# Design review of a minibinder for Kordia acyl carrier protein

The starting design is a 70-residue minibinder that lays its second and third helices against a helix and an adjoining loop of an acyl carrier protein from Kordia.

Target sequence: MNNNQNLLKEKIAKVLTEVLSRNVQPNELTNEVDLINEIGLNSLQFLEFILEVENEFDIEIDVGNLDLRYFKKYMYLEKFISECIAEK

Starting design: SRYEREAERLIAEAEDVKRRLDEEQARGGPGVPELLRELKSVGRQIFDVLEAAGDPELARRMKRELRRRV

In silico complex, binder last:
Amino acid sequence: MNNNQNLLKEKIAKVLTEVLSRNVQPNELTNEVDLINEIGLNSLQFLEFILEVENEFDIEIDVGNLDLRYFKKYMYLEKFISECIAEK
Amino acid sequence: SRYEREAERLIAEAEDVKRRLDEEQARGGPGVPELLRELKSVGRQIFDVLEAAGDPELARRMKRELRRRV
């Protein structure tokens, strides 16, 4: 795990902490963790998460084409966000 | 303040878009992606207004209102 992935995970945990109003530590974000059922993003929190991620990383995410399966495993979400950052 | 009034106006707009989104989802209509984009667009405008206001207390209060209504 390189420093860029660790920093990305730290920022995602920070965003989740803000959105969920509970402490989410980076070590909870294992590759297989389900953000919907285990971490607990519900429908509006999902949108808040997207907006806060956009602000945090200065990117734009097309929610109209977003595959919610990316939220079923953290590793999918991290890859997706990383790709969005690279493409901006 | 005018920032609070603008954020309130945008939250009301988000409420309306969310209602339309829920209806479209229930009928299985093809408009769901565009309504999601509309809802996110309004949400981003809210965040932009709150950032421009530069008032953390106002931002926390308006985000709480958004979560409650939308």

All structures and binding outcomes here are computed, and none has been measured.

On binder helix 2, P33 and R37 rest against target loop residue G64, and R37 forms a salt bridge with target D62. Binder K40 lies across target L47, L51, E54 and V63, pairing its charge with E54 and hydrogen-bonding to the backbone of target I61. Binder L39 meets target L47, binder R44 pairs with target E54 and E60, and binder F47 covers target L51 and E52. From helix 3, K63 and R67 pair with target E52 and E48 respectively, while the binder's terminal V70 touches target L44.

Each variant is made from the baseline, the best design up to that point, and compared with it. Substitutions always refer to the binder.

1. Q45R/K63R changes a helix 2 glutamine with no lasting target contact and the helix 3 lysine paired with target E52. Predicted binding rises, and the variant becomes the baseline. R45 stays out of contact, R63 bridges to target E48 as well as E52, and binder R67 now touches target L44. Arginine's broad charged group may suit these glutamates, though neither substitution is tested alone.

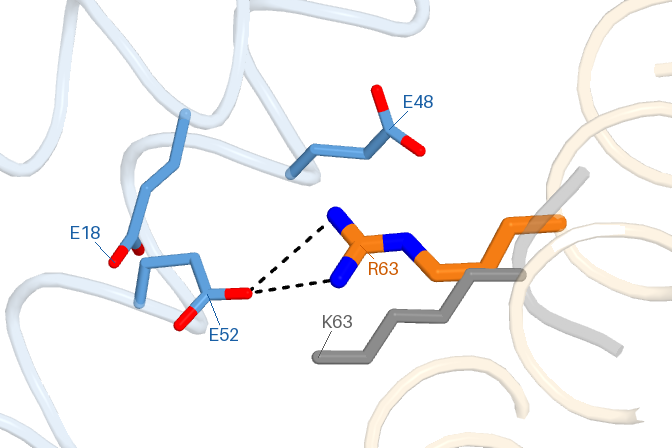
K63R beside target E18, E48 and E52, with the old side chain gray, the new one orange and target residues blue. The close-ups each come from a single predicted structure, whose polar contacts are dashed; the discussion ignores those that don't recur across predictions.

2. G43I replaces a helix 2 glycine that only grazes target L51. With this substitution, modelled binding goes up, and I43 is carried forward. The isoleucine nestles against target L44, L47 and L51, probably filling a hydrophobic space that glycine leaves empty. Binder L66 also reaches target L44, and R67 gains a hydrogen bond to target S21. In exchange, K40 loses packing against target L47 and E54, and F47 against target E52.

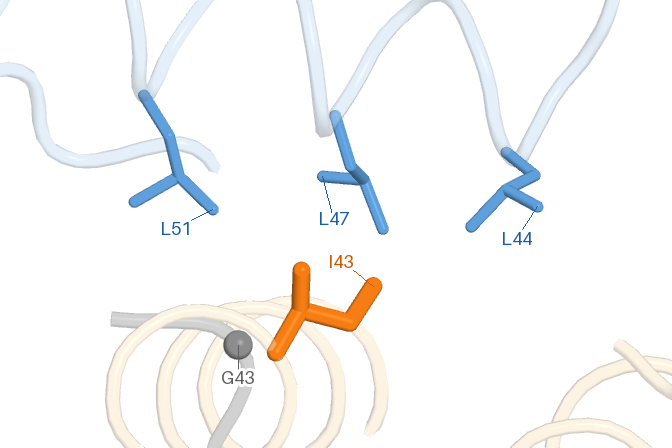
G43I with target L44, L47 and L51.

3. D48E lengthens an acidic helix 2 side chain that has no consistent target partner. In predicted binding, the variant is on par with the baseline, which stays as it is. The glutamate finds no partner either, which likely explains the indifference.

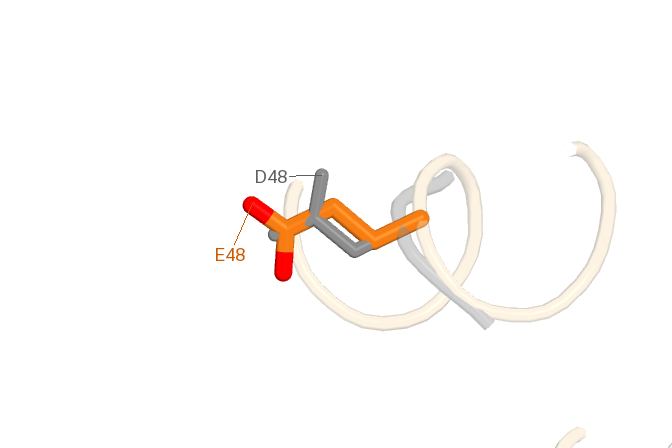
D48E, with no target residue near enough to be drawn.

4. P33I replaces the helix 2 proline resting on target G64. The variant shows a loss in computed affinity and is set aside. Isoleucine still touches G64, but binder R37 no longer does. Binder R67 also loses its bond to target S21, while R63 picks up a salt bridge to target E48. Proline's compact, rigid ring may help seat this part of the helix against the target loop.

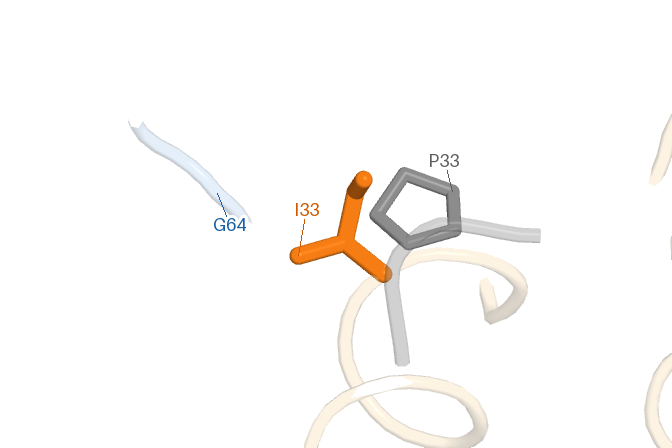
P33I next to target G64.

5. K40M/F47N removes the helix 2 lysine that bonds to target E54 and the I61 backbone, along with the phenylalanine over target L51. The target is predicted to find this a far looser partner, and neither substitution is kept. M40 lies against target L47, I50, L51 and V63 but cannot make lysine's polar bonds. N47 still meets target L51, and R63 loses target E52. Losing the lysine's bonds is a plausible cause, but a polar asparagine against leucine may contribute.

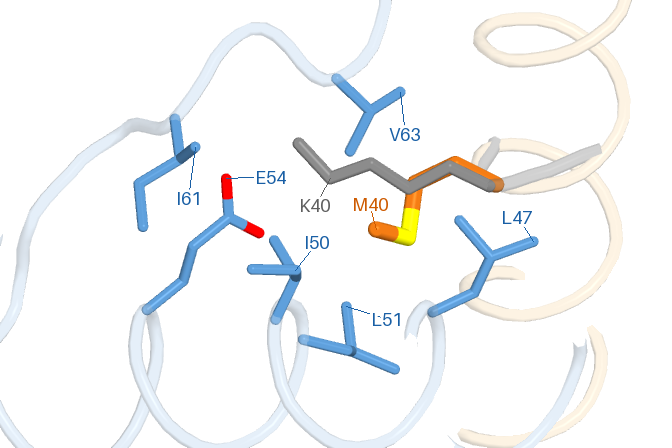
K40M among target L47, I50, L51, E54, I61 and V63.

6. P33R/L36D puts charges on helix 2 where proline meets target G64 and leucine brushes target V63. I'd call this a heavy loss for predicted binding, and the baseline stands. The variant cannot be placed reliably on the target, so its contacts are unknown. Aspartate may be costly to bury beside hydrophobic residues, and removing the proline may add to the damage.

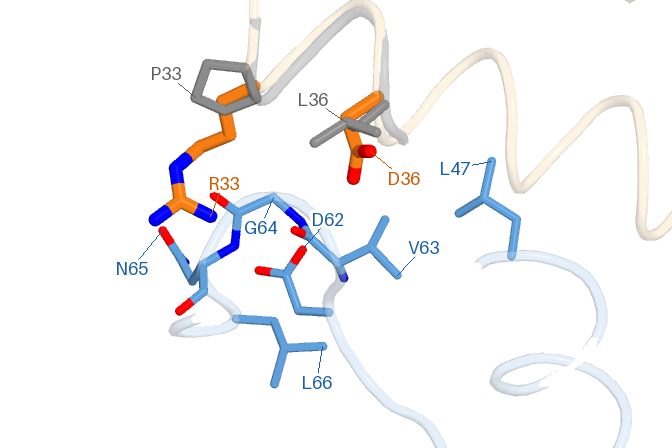
P33R/L36D laid onto the baseline's pose, near target L47, D62, V63, G64, N65 and L66.

7. R63N shortens and neutralizes the helix 3 residue paired with target E52. Computed binding stays about level, and the baseline keeps R63. Asparagine makes no lasting contact, and binder R67 loses its hydrogen bond to target S21. Both that bond and the E52 salt bridge therefore look dispensable, perhaps because water satisfies these groups nearly as well.

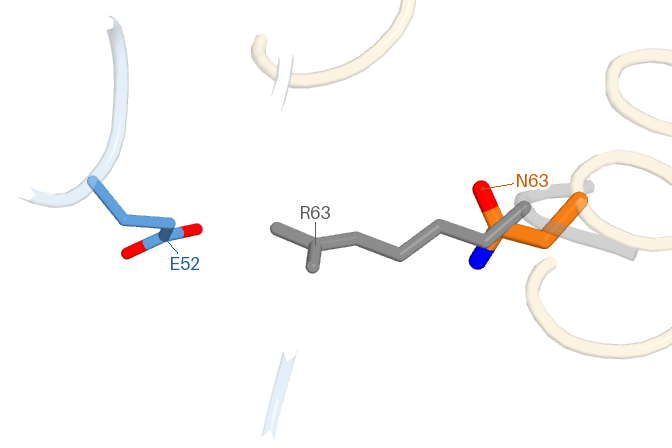
R63N with target E52.

8. R44K exchanges the helix 2 arginine that leans on target L51 and pairs with target E54. If you make this substitution, expected binding hardly moves, so it is not adopted. Lysine keeps the L51 contact but drops the salt bridge. That bridge seems to add little, possibly because binder K40 already pairs with the same glutamate.

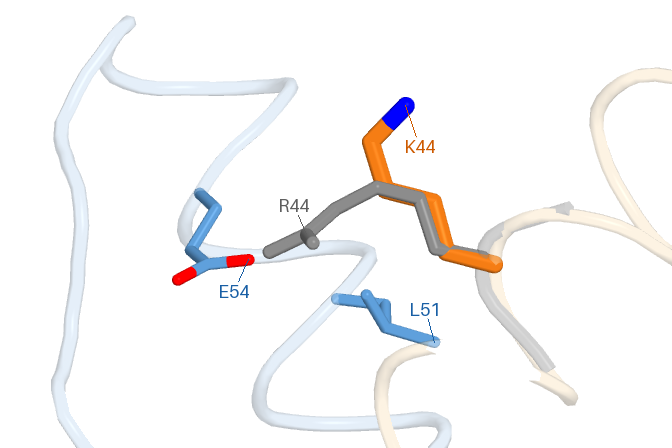
R44K beside target L51 and E54.

9. R44M/R67K changes that arginine again, together with the helix 3 arginine that touches target L44, pairs with target E48 and hydrogen-bonds to target S21 and the V19 backbone. In modelled binding, the variant is inferior to the baseline and is dropped. M44 retains only target L51, and K67 only target L44. Since variant 8 tolerates losing the bridge from position 44, suspicion falls on position 67, although methionine also removes a charge that R44K preserves.

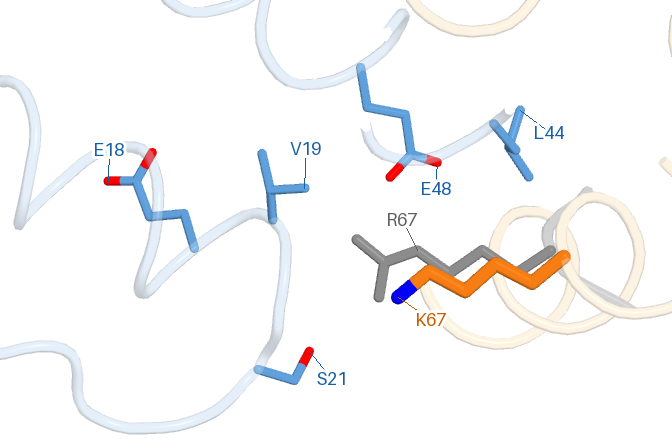
R67K near target E18, V19, S21, L44 and E48.

10. R37Q/F47R alters the helix 2 arginine that engages target D62 and G64, and the phenylalanine on target L51. Predicted affinity falls below the baseline's, and the pair is discarded. Q37 contacts target D62 and V63, trading the salt bridge for a hydrogen bond to the V63 backbone. R47 pairs with target E52 in place of binder R63. Although K40 regains target L47, binder L66 and V70 both leave target L44. The new polar bonds apparently do not repay the lost pairing and hydrophobic cover.

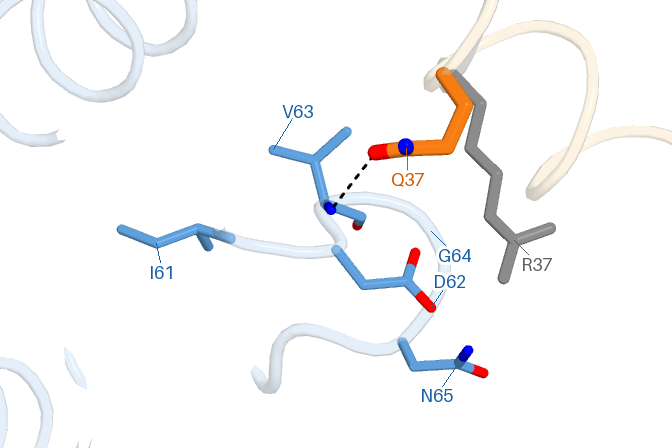
R37Q along target residues I61 through N65.

11. K18L/R37T replaces a helix 1 lysine that skims target S43 and the arginine paired with target D62. The result is expected to be a much looser partner for the target and is not kept. L18 has no persistent contact, and T37 only brushes target D62, V63 and G64. A short, neutral threonine probably cannot hold the loop as arginine does, though an effect of K18L cannot be excluded.

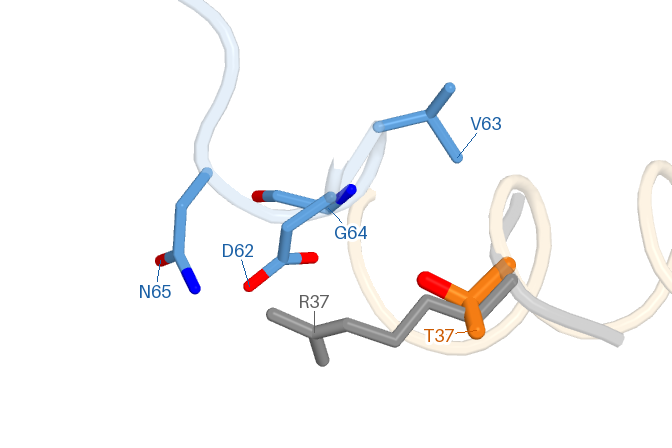
R37T facing target D62, V63, G64 and N65.

12. L36I reshapes the helix 2 leucine in light contact with target V63. I'd call it neutral for predicted binding, and L36 stays. Isoleucine sits more fully against V63, while binder L66 loses target L44. The changes may offset each other, or either aliphatic side chain may simply suffice.

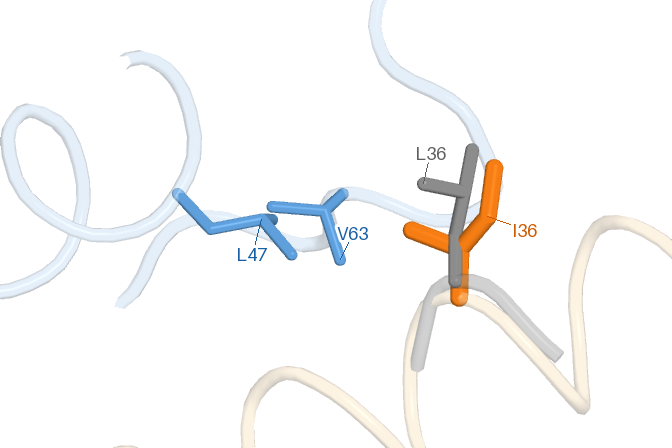
L36I with target L47 and V63.

13. F47M puts a flexible chain in place of the helix 2 ring over target L51. Modelled binding holds roughly steady, leaving the baseline unchanged. Methionine touches target E48 and L51, and binder R63 switches its salt bridge from target E52 to E48. An aromatic ring appears unnecessary here.

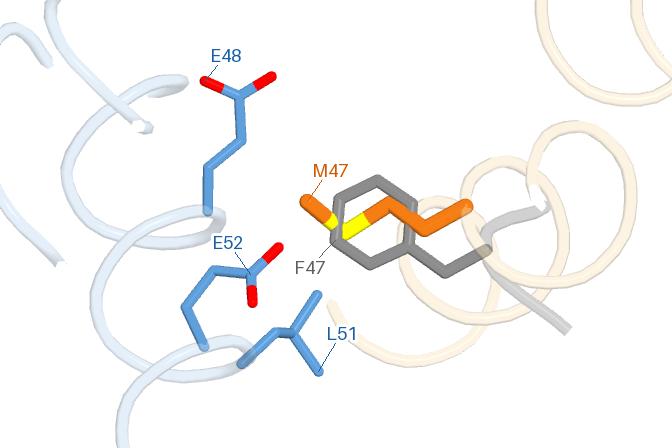
F47M near target E48, L51 and E52.

14. F47L/R67H replaces the same phenylalanine and the helix 3 arginine that contacts target V19, S21, L44 and E48. If you make both substitutions, predicted binding goes up, and this becomes the baseline. Binder L47 only grazes target L51. H67 keeps target L44 and hydrogen-bonds to target E48, while R63 loses target E52. The sparser contacts do not explain the gain. Histidine may hold its partners with less flexibility to give up than arginine, but neither substitution can be credited alone.

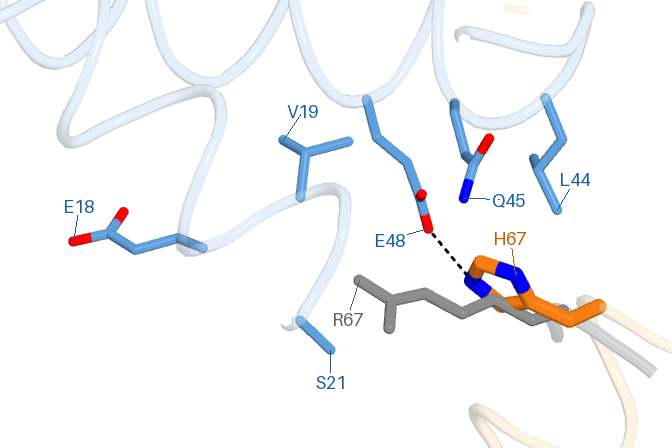
R67H with target E18, V19, S21, L44, Q45 and E48.

15. P33L changes the proline against target G64 in the new baseline. In computed binding, the variant is far inferior, so proline stays. Leucine contacts target V63 and G64, binder L47 settles onto target L51, and R63 regains target E52. As with P33I, however, binder R37 loses target G64. A bulkier residue may disturb the fit against the loop even while adding contacts.

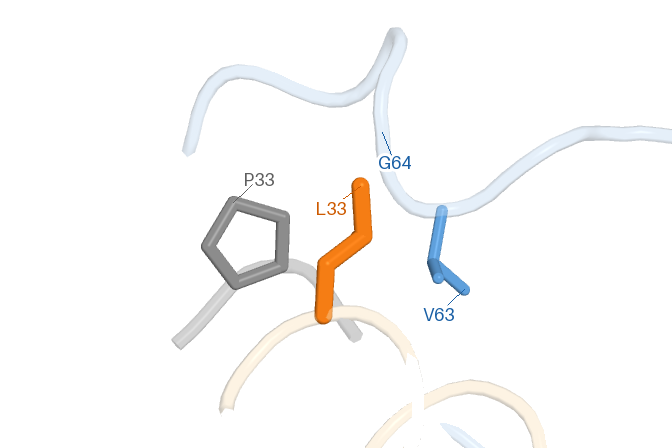
P33L beside target V63 and G64.

16. K18D/R37W replaces the helix 1 lysine close to target S43 and the helix 2 arginine on target D62 and G64. The binder shows a loss in predicted affinity, and the baseline holds. D18 has no stable partner, and W37 makes only glancing contact with target E60 and V63. The missing D62 salt bridge is a likely cause, and making the binder more negative may also be unhelpful against this acidic surface.

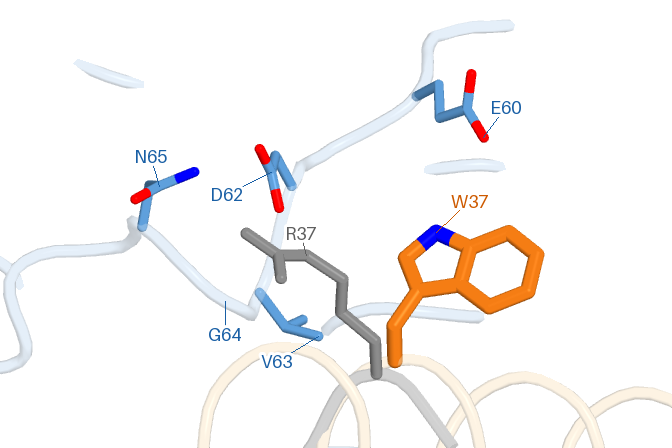
R37W near target E60, D62, V63, G64 and N65.

17. K40N/L66R changes the lysine spanning target L47, L51, E54, I61 and V63, plus the helix 3 leucine on target L44. The modelled binder is a far looser partner and is set aside. No dependable bound arrangement emerges. Asparagine is probably too short to replace lysine, and arginine brings a charge to a hydrophobic contact, so either could be responsible.

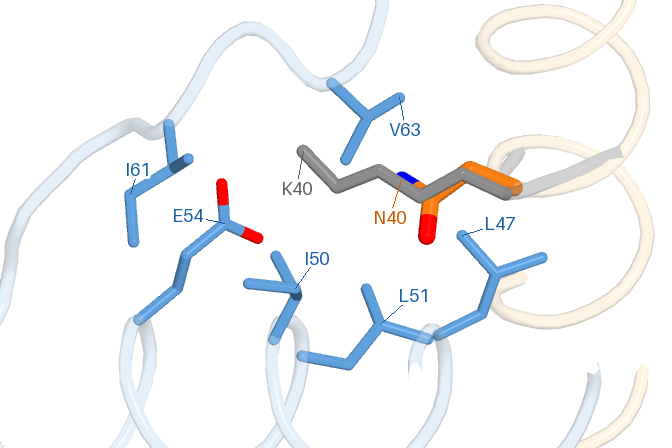
K40N laid onto the baseline's pose, with target L47, I50, L51, E54, I61 and V63.

18. P33L/K40N replaces both the proline on target G64 and the lysine bonded to target E54 and I61. I'd call this a large setback for predicted binding, and it is not adopted. Again the binder's placement is too uncertain to read contacts from. P33L is already very damaging alone, so the share due to K40N is unclear.

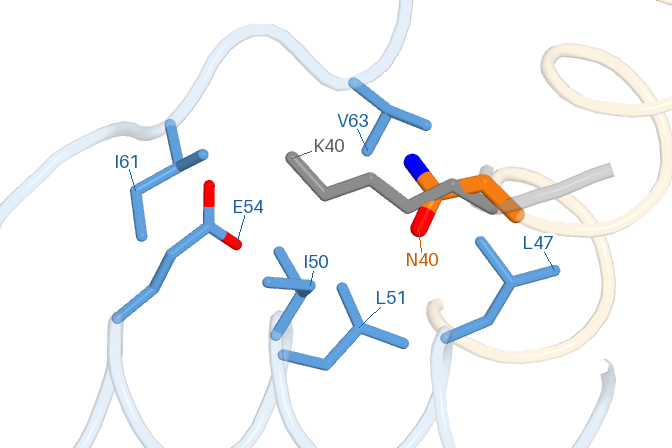
K40N with target L47, I50, L51, E54, I61 and V63.

The best design overall is variant 14, which carries G43I/Q45R/F47L/K63R/R67H and is predicted to bind far better than the start, with a confidently modelled interface.

Final design: SRYEREAERLIAEAEDVKRRLDEEQARGGPGVPELLRELKSVIRRILDVLEAAGDPELARRMRRELHRRV

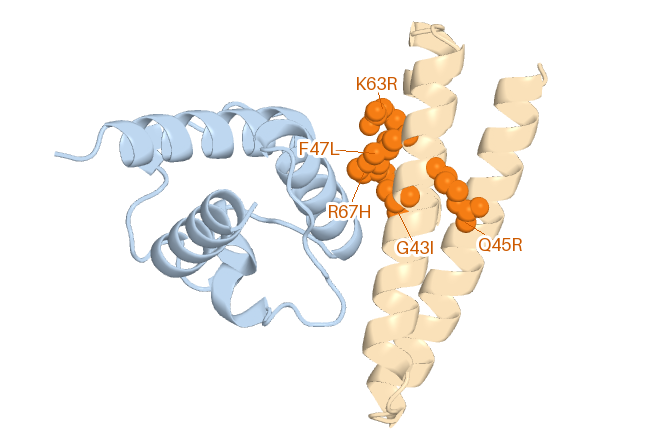
The whole final complex, with the target pale blue, the binder pale orange and side chains that differ from the start as orange spheres.

The predictions favor a binder that covers the target's hydrophobic strip of L44, L47, L51 and V63 with aliphatic side chains. Isoleucine at binder position 43 is the clearest case, being the only gain isolated by a single substitution. Binder L36, L39, L66 and V70 complete the cover, and isoleucine serves about equally at 36. Binder position 47 accommodates phenylalanine, methionine or leucine, whereas variants with asparagine or arginine there fare worse, each alongside another substitution.

Around that strip, the predictions favor long, positive side chains: lysine at binder 40 for target E54 and the I61 backbone, and arginine at binder 37 for target D62. Every variant replacing either loses predicted binding, although all carry a second substitution. They also favor proline at binder 33 against target G64, and histidine or arginine at binder 67 to touch target L44 while bonding to target E48. Salt bridges from binder positions 44 and 63 appear optional. The changes to avoid are bulkier residues at 33, loss of the positive charge at 37 or 40 and, on less direct evidence, charged side chains at 36 or 66.